Engineer: An aspartate sits on a helix of our target, 5-carboxymethyl-2-hydroxymuconate isomerase from Alphaproteobacteria, amid alanines and glutamates. The binder facing it is a nanobody.

The target sequence is: MPQADLYVTADQNIPGAEMLAAIEDVIAGFDSGAGACKGRLHVIEVYHHSHVLLRLSMLPKDYRDGDYAKELGKRLAEAIRPCGVSPCAMGVNITFDLVNYTSTPL

The starting nanobody is: QLQLVESGGGLVQAGGSLRLSCTASGSTFMMGWFRQGPGKEREFVASILVRSGTTYYVDSVKGRFTISRDNAKNTLYLQMNSLKSEDTAVYYCAALARESGRLKRHWGKGTRVTVSS

Structure prediction before any mutation:
């Protein structure tokens, strides 16, 4: 179950619901084993430099290596389209650290 | 309550083509297709953002399947070309819509696609 945290400086406009769904679909299109991605949008009011950062946490698997992360990160960066103040930096940070994660349907 | 009605499934020979349709009863943010093959979990196939028209695909169908939408008819399409036996599945229409202030994914009943070799 990937966890997506999308951080956006307040000078940028992102259609949050659509963008979080797009992140999930990009991941699912790249890796059929990923399952549902839980995403959230964070609007950052105090910042230095206009930017967007996606932090993605995933369960480690043998095929989820550095090349996997580079390609997925490229696809995610291409899918995320902020609008507002330019220039605006865009970063994607993928980690395979979701090993001690408990999820239960409520 | 959002309703999704699929049609267009059937039996087709490998290499053939098929077009699926899904009509939505209300406004959506994103629509897409998922599929479930025999003994498998439901997997993502393709989706489209309603506002921008941006599309996403699972790698195995890129270049063969095309997702599109007719805004006037509120109808989603999946054009499936160069079909392979591994494309055999029940195909489900899915839509992301707001219900009572909550963002929810809604599902159709599915339409069966069988690709024979």
């Amino acid at each position: 179950m990937p966890q997506a945290d999308l951080y956006v400086t307040a000078d940028q406009n992102i259609p949050g619901a659509e963008m979080l769904a797009a992140i999930e679909d990009v991941i699912a299109g790249f890796d059929s084993g990923a399952g549902a991605c839980k995403g959230r949008l964070h609007v950052i009011e105090v910042y230095h430099h206009s930017h967007v950062l996606l932090r993605l946490s995933m369960l480690p698997k043998d095929y989820r290596d550095g090349d996997y992360a580079k390609e997925l990160g490229k696809r995610l960066a291409e899918a995320i389209r902020p609008c507002g103040v330019s220039p605006c930096a865009m970063g994607v940070n993928i980690t395979f650290d979701l090993v001690n994660y408990t999820s239960t349907p409520l | 309550q959002l309703q999704l009605v699929e049609s267009g499934g059937g039996l087709v020979q490998a290499g053939g083509s098929l077009r699926l349709s899904c009509t939505a009863s209300g406004s959506t943010f994103m629509m897409g297709w998922f599929r479930q093959g025999p003994g498998k979990e439901r997997e993502f196939v393709a989706s489209i953002l309603v506002r921008s028209g941006t599309t996403y695909y699972v790698d195995s169908v890129k270049g063969r399947f095309t997702i599109s939408r007719d805004n006037a008819k509120n109808t989603l399409y999946l054009q499936m070309n160069s079909l392979k036996s591994e494309d055999t599945a029940v195909y489900y229409c899915a839509a992301l819509a707001r219900e009572s202030g909550r963002l929810k994914r809604h599902w159709g009943k599915g339409t069966r696609v069988t690709v024979s070799s």

How do they meet?

Analyst: That aspartate is Asp25, and the nanobody covers its helix from Ala17 to Gly29, also reaching target Pro15 and Arg75. Numbering runs sequentially along each chain, without an antibody scheme. The structures are predictions, and every change in binding is computed from them rather than measured. Each variant is compared with the incumbent, the best design so far.

Engineer: What does the swap M30R do?

Analyst: Binder Met30 rests against target Ala21, Ala22 and Asp25. The variant is a poorer predicted binder, with no reliable pose. Arginine might seem suited to an acidic helix, but its long, charged side chain may fit badly over the alanines.

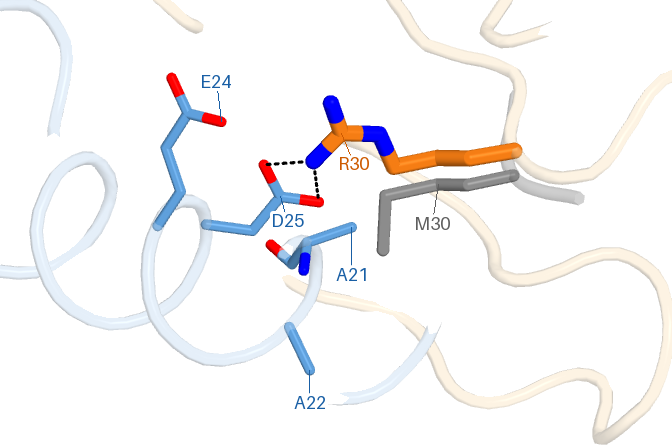
M30R beside target Ala21, Ala22, Glu24 and Asp25, with the old side chain gray, the new one orange and target residues blue. Dashes in these pictures mark polar contacts in a single prediction; the description keeps to bonds found in a majority of the models.

Engineer: And M30F, putting a ring against those same residues?

Analyst: This one is expected to be a weaker binder, and its placement is uncertain. Phenylalanine keeps methionine's hydrophobic character, so that property alone seems insufficient here.

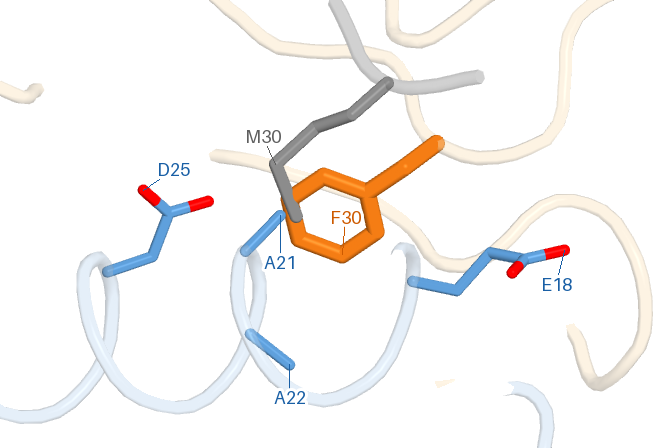
M30F with target Glu18, Ala21, Ala22 and Asp25.

Engineer: How about S47Y/R51Y?

Analyst: Binder Ser47 hydrogen-bonds to target Asp25, while binder Arg51 lies against target Pro15 and forms a salt bridge with Glu18. The pair gives a poorer predicted binder that has no dependable pose. Tyrosine could crowd the serine's space, or the lost charge could matter, but the effects cannot be separated.

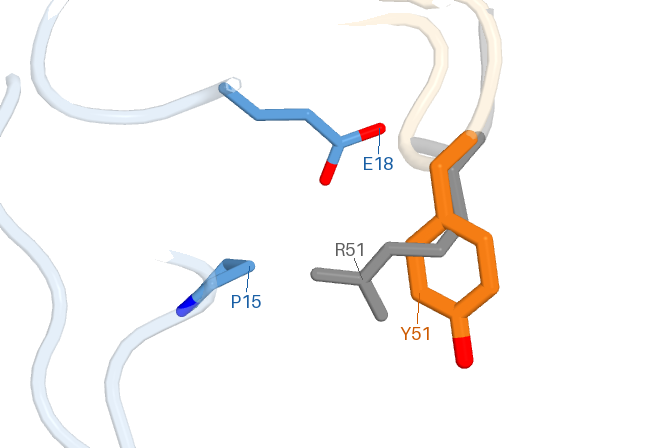
R51Y, laid onto the earlier design's pose, with target Pro15 and Glu18.

Engineer: What if R51K keeps a positive charge beside target Glu18?

Analyst: The lysine variant is expected to be a weaker binder. It cannot be placed with confidence, so the cause is unclear, but charge alone apparently does not reproduce what arginine does.

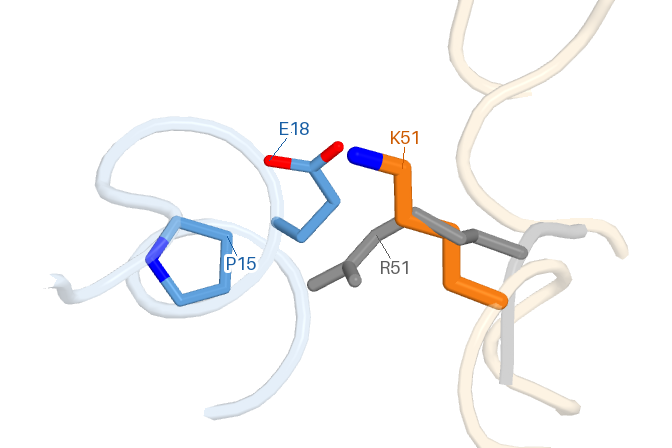
R51K near target Pro15 and Glu18.

Engineer: S47G removes the hydroxyl that bonds to target Asp25. What follows?

Analyst: A poorer predicted binder, without a settled pose. Glycine cannot make that side-chain hydrogen bond and also loosens the backbone, and either could contribute.

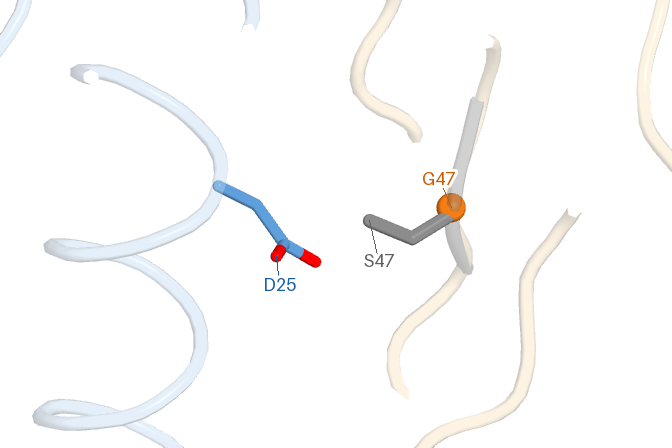
S47G, laid onto the earlier design's pose, with target Asp25.

Engineer: Does R51H change anything?

Analyst: It replaces the arginine touching target Pro15 and Glu18, and is expected to be about as strong a binder as the incumbent, which stays. Histidine only grazes Glu18, suggesting that the salt bridge is dispensable with some replacements.

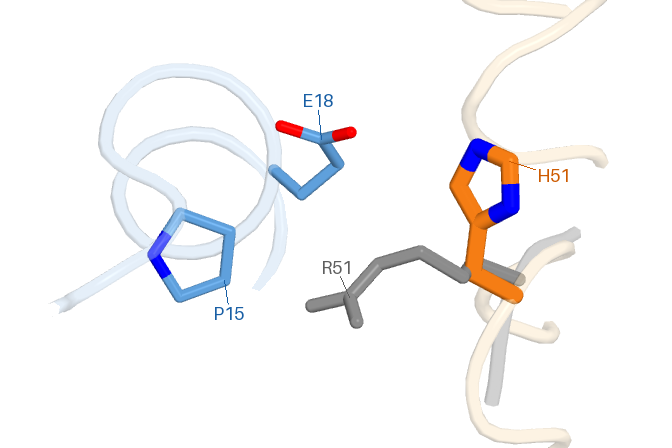
R51H alongside target Pro15 and Glu18.

Engineer: Where does M30L/L49H land?

Analyst: Binder Met30 covers target Ala21, Ala22 and Asp25, and binder Leu49 leans on target Glu18. Changing both yields a poorer predicted binder with no trustworthy pose. Branching at 30 or polarity at 49 might disturb the fit, though neither is tested alone.

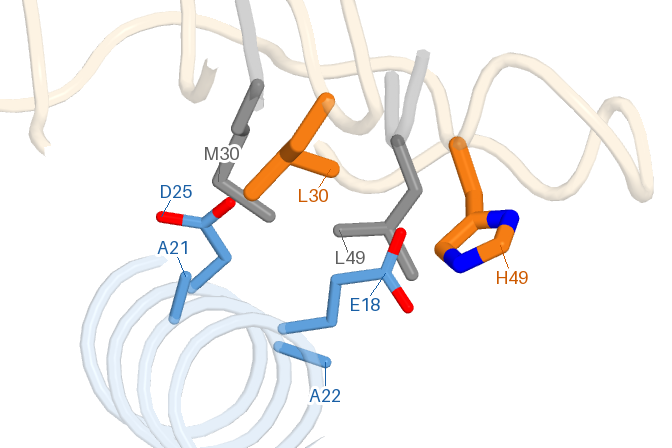
M30L/L49H with target Glu18, Ala21, Ala22 and Asp25.

Engineer: Take M30H/R51S, replacing both the methionine over target Asp25 and the arginine paired with target Glu18.

Analyst: That is a far better predicted binder, and it becomes the incumbent. His30 sits against target Ala21 and hydrogen-bonds to Asp25. Ser51 makes backbone and side-chain hydrogen bonds with target Glu18. Meanwhile, binder Phe29 loses contact with Glu18, and binder Arg105 loses its salt bridge to Asp25. Compact hydrogen-bond donors plausibly suit these carboxylates, but the credit belongs to the pair.

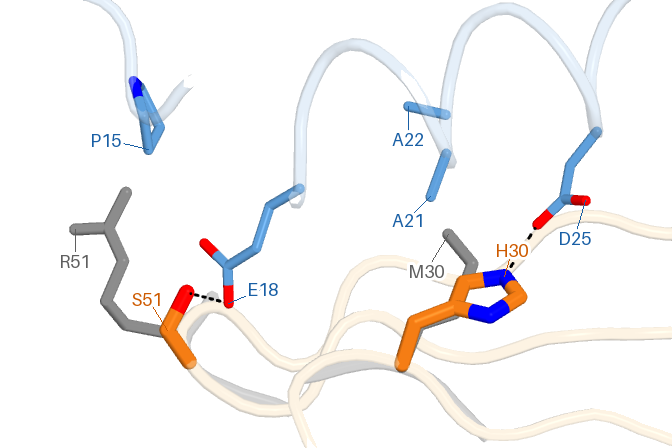
M30H/R51S with target Pro15, Glu18, Ala21, Ala22 and Asp25.

Engineer: From there, what does H30F/R105K do?

Analyst: His30 has its contacts with target Ala21 and Asp25, while Arg105 now just brushes target Glu24. The variant is expected to be a far weaker binder, and no convincing pose emerges. Phenylalanine cannot keep histidine's hydrogen bond, although the lysine may also contribute.

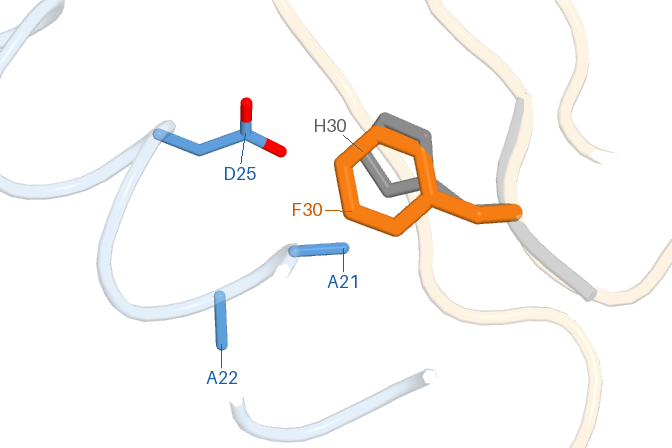
H30F, laid onto the earlier design's pose, with target Ala21, Ala22 and Asp25.

Engineer: H30Y offers a hydroxyl in place of the histidine bonded to target Asp25. How does it fare?

Analyst: It is a poorer predicted binder. The nanobody adopts a different pose, with Tyr30 against target Pro15. Tyrosine may be too long to donate a hydrogen bond from where histidine sits.

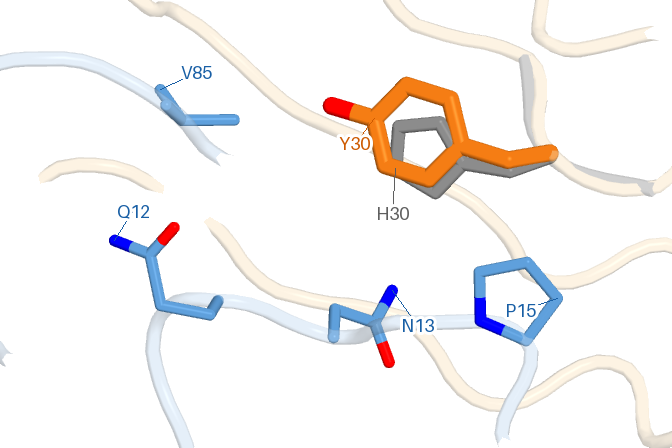
H30Y, with the old binder laid onto the new pose, near target Gln12, Asn13, Pro15 and Val85.

Engineer: What about T54S?

Analyst: Binder Thr54 has no persistent contact with the target. The swap gives a better predicted binder and is carried forward. Ser54 has no lasting contact either, so the contacts do not explain the gain.

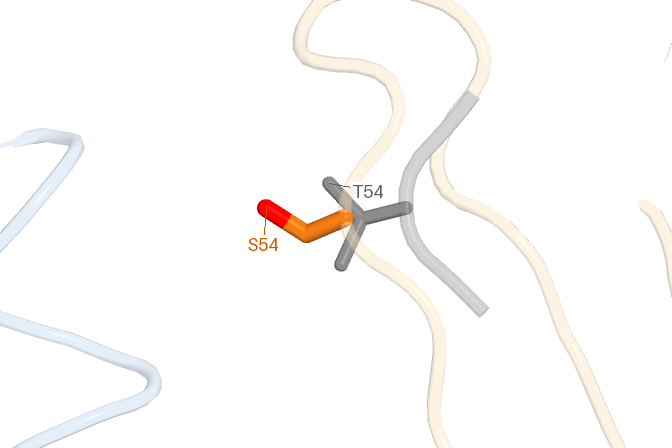
T54S, with no target residue close enough to be drawn.

Engineer: With Ser54 in place, what does H30F do alone?

Analyst: It removes the histidine that meets target Ala21 and Asp25, and the result is expected to be a much weaker binder. There is no reliable pose to inspect. Still, a swap at 30 is enough for a large loss, consistent with Asp25 favoring a polar partner there.

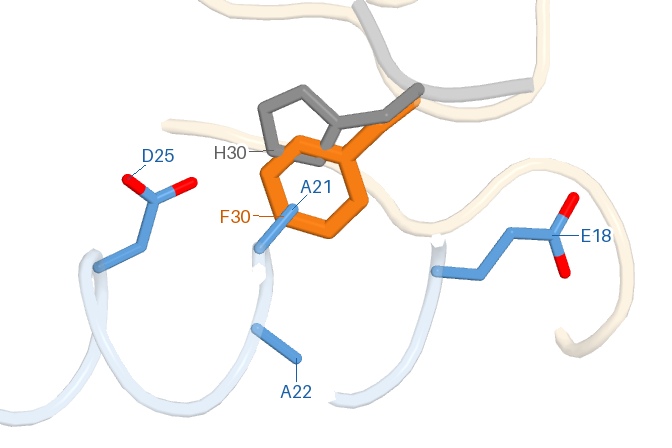
H30F among target Glu18, Ala21, Ala22 and Asp25.

Engineer: And R105K alone?

Analyst: In this incumbent, binder Arg105 makes only glancing contact with target Ala21 and Glu24. Lysine makes it a far poorer predicted binder, with an unresolved pose. Such light contacts hardly explain so large a drop. Arginine's longer reach and broad guanidinium group may matter near the acidic helix.

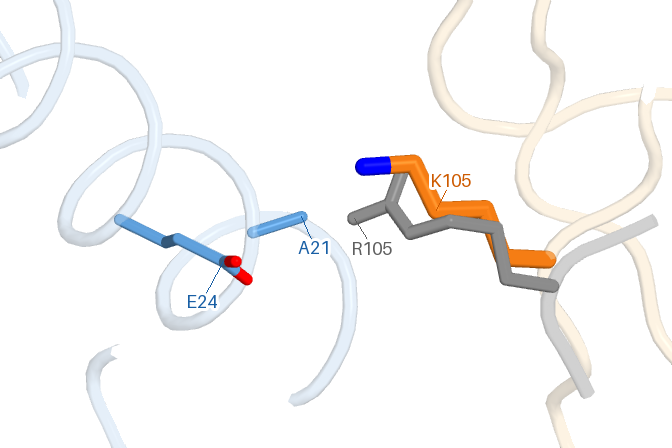
R105K beside target Ala21 and Glu24.

Engineer: What happens with Y56I?

Analyst: Binder Tyr56 lies across target Ala22, Asp25, Val26 and Ala79. The variant is expected to be a stronger binder and takes over as incumbent. Ile56 gives up Ala79 but keeps the rest. Binder His30 gains contact with target Glu18 and Ala22, and binder Val50 adds a backbone hydrogen bond to Glu18. A more compact hydrophobic side chain may let the nanobody settle closer to the helix.

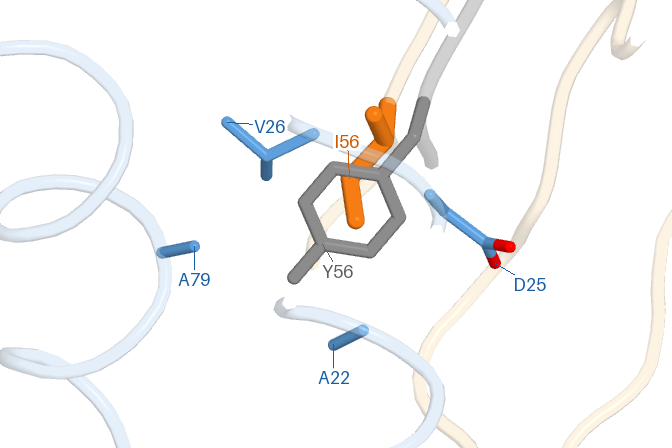
Y56I with target Ala22, Asp25, Val26 and Ala79.

Engineer: How does S51V/L96F compare?

Analyst: Ser51 touches target Pro15 and hydrogen-bonds to Glu18, while binder Leu96 rests on target Ala17. Together the swaps make a much poorer predicted binder. Val51 keeps the Pro15 contact and the backbone bond, but has no hydroxyl for Glu18. Phe96 meets target Ala21 instead of Ala17, and binder Phe29 regains contact with Glu18. The missing hydroxyl, the bulkier ring or both could be responsible.

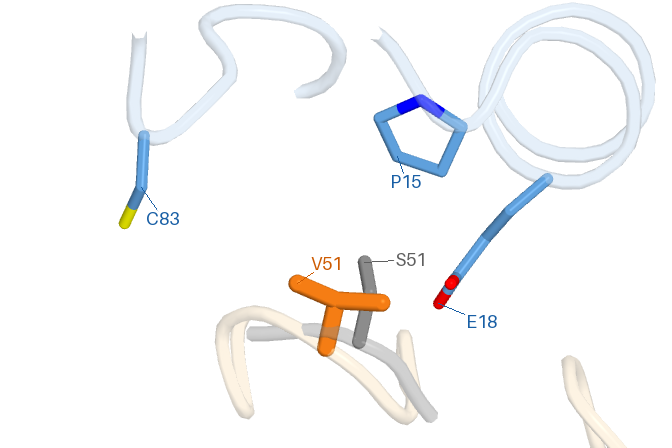
S51V near target Pro15, Glu18 and Cys83.

Engineer: What does H30F do now that Ile56 is present?

Analyst: Here His30 nestles against target Glu18, Ala21 and Ala22 and hydrogen-bonds to Asp25. The variant is expected to be a far weaker binder. Phe30 touches Ala21, Ala22 and Asp25, but the hydrogen bond and the Glu18 contact are gone, and binder Ser51 parts from target Pro15. The ring probably covers the carboxylate without satisfying it.

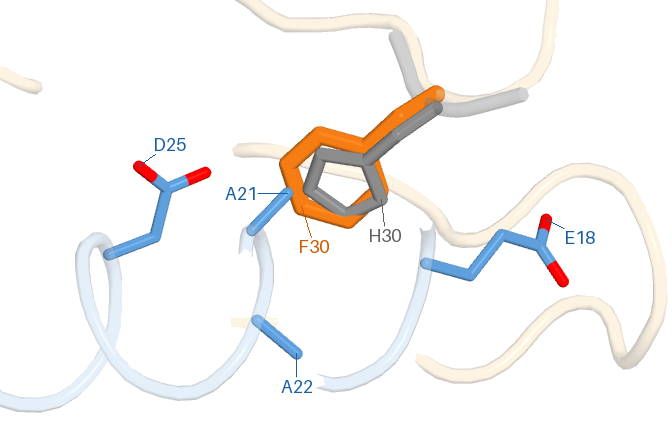
H30F against target Glu18, Ala21, Ala22 and Asp25.

Engineer: What about I56Y/R105Y?

Analyst: Ile56 contacts target Ala22, Asp25 and Val26. Arg105, in this incumbent, forms salt bridges with target Glu24 and Asp25 and hydrogen-bonds to the backbone of Ala21. The variant is a far poorer predicted binder and cannot be confidently positioned. It undoes a favorable swap and removes a charge facing the acids, so both changes may cost something.

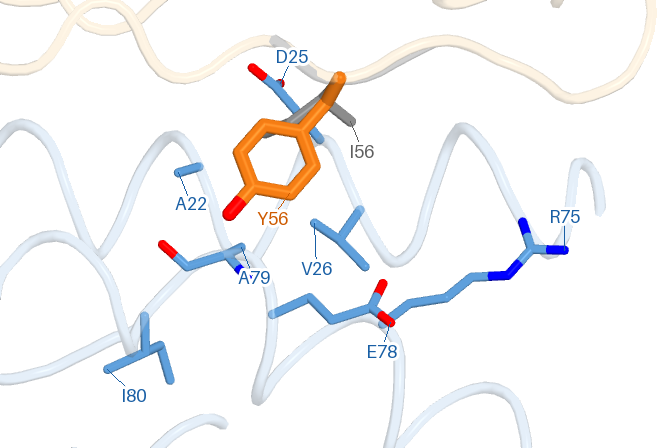
I56Y, laid onto the earlier design's pose, with target residues including Ala22, Asp25, Val26 and Ala79.

Engineer: And I56V, trimming one carbon from the side chain over target Ala22, Asp25 and Val26?

Analyst: That variant is expected to be a much weaker binder. Val56 still reaches Asp25 and Val26 but misses Ala22, and binder Ser51 loses target Pro15. With tyrosine also trailing isoleucine, the position seems to need a closely matched size.

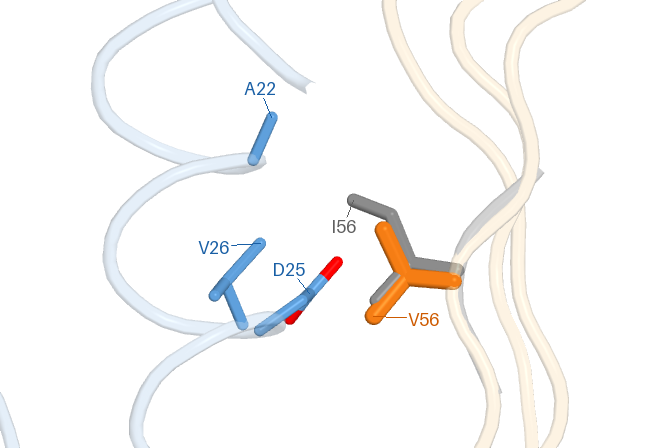
I56V with target Ala22, Asp25 and Val26.

Engineer: Which design ranks highest overall?

Analyst: The one carrying M30H/R51S/T54S/Y56I. It is a far better predicted binder than the start, and its interface is modelled with confidence.

Its sequence is: QLQLVESGGGLVQAGGSLRLSCTASGSTFHMGWFRQGPGKEREFVASILVSSGSTIYVDSVKGRFTISRDNAKNTLYLQMNSLKSEDTAVYYCAALARESGRLKRHWGKGTRVTVSS

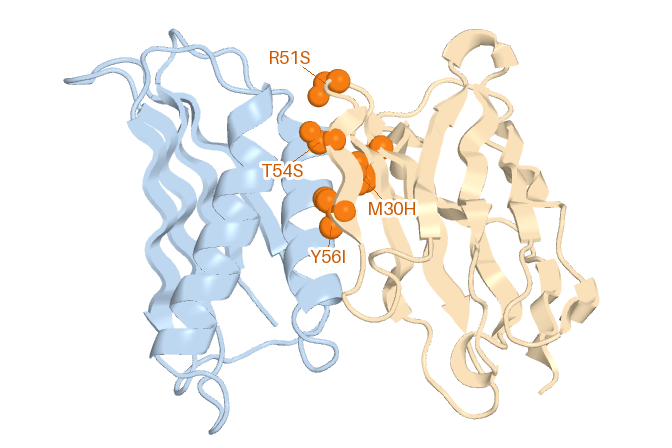
The whole final complex, with the target pale blue, the binder pale orange and side chains that differ from the start as orange spheres.

Engineer: So what does this target want from a binder?

Analyst: The predictions favor well-placed hydrogen-bond donors for the helix's acids and snug hydrophobic contact beside them. Target Asp25 is central, met by binder His30, Ser47 and Arg105, with that arginine also pairing with target Glu24. Target Glu18 takes hydrogen bonds from binder Ser51 and the backbone of Val50, though the serine's own benefit is never isolated. Isoleucine at binder position 56 fits target Ala22 and Val26 best among the residues tried.

Around that core, binder Phe44, Leu49, Val58, Leu96 and Leu103 line the helix, and binder Asp59 pairs with target Arg75, but none is varied alone. Serine at binder position 54 is favored for reasons the contacts leave open.

The predictions argue against phenylalanine, tyrosine or arginine at 30, glycine at 47, and either valine or tyrosine at 56. They also disfavor lysine as a stand-in for arginine at 51 or 105. On this acidic surface, a side chain's reach and hydrogen-bonding geometry appear to matter beyond its charge.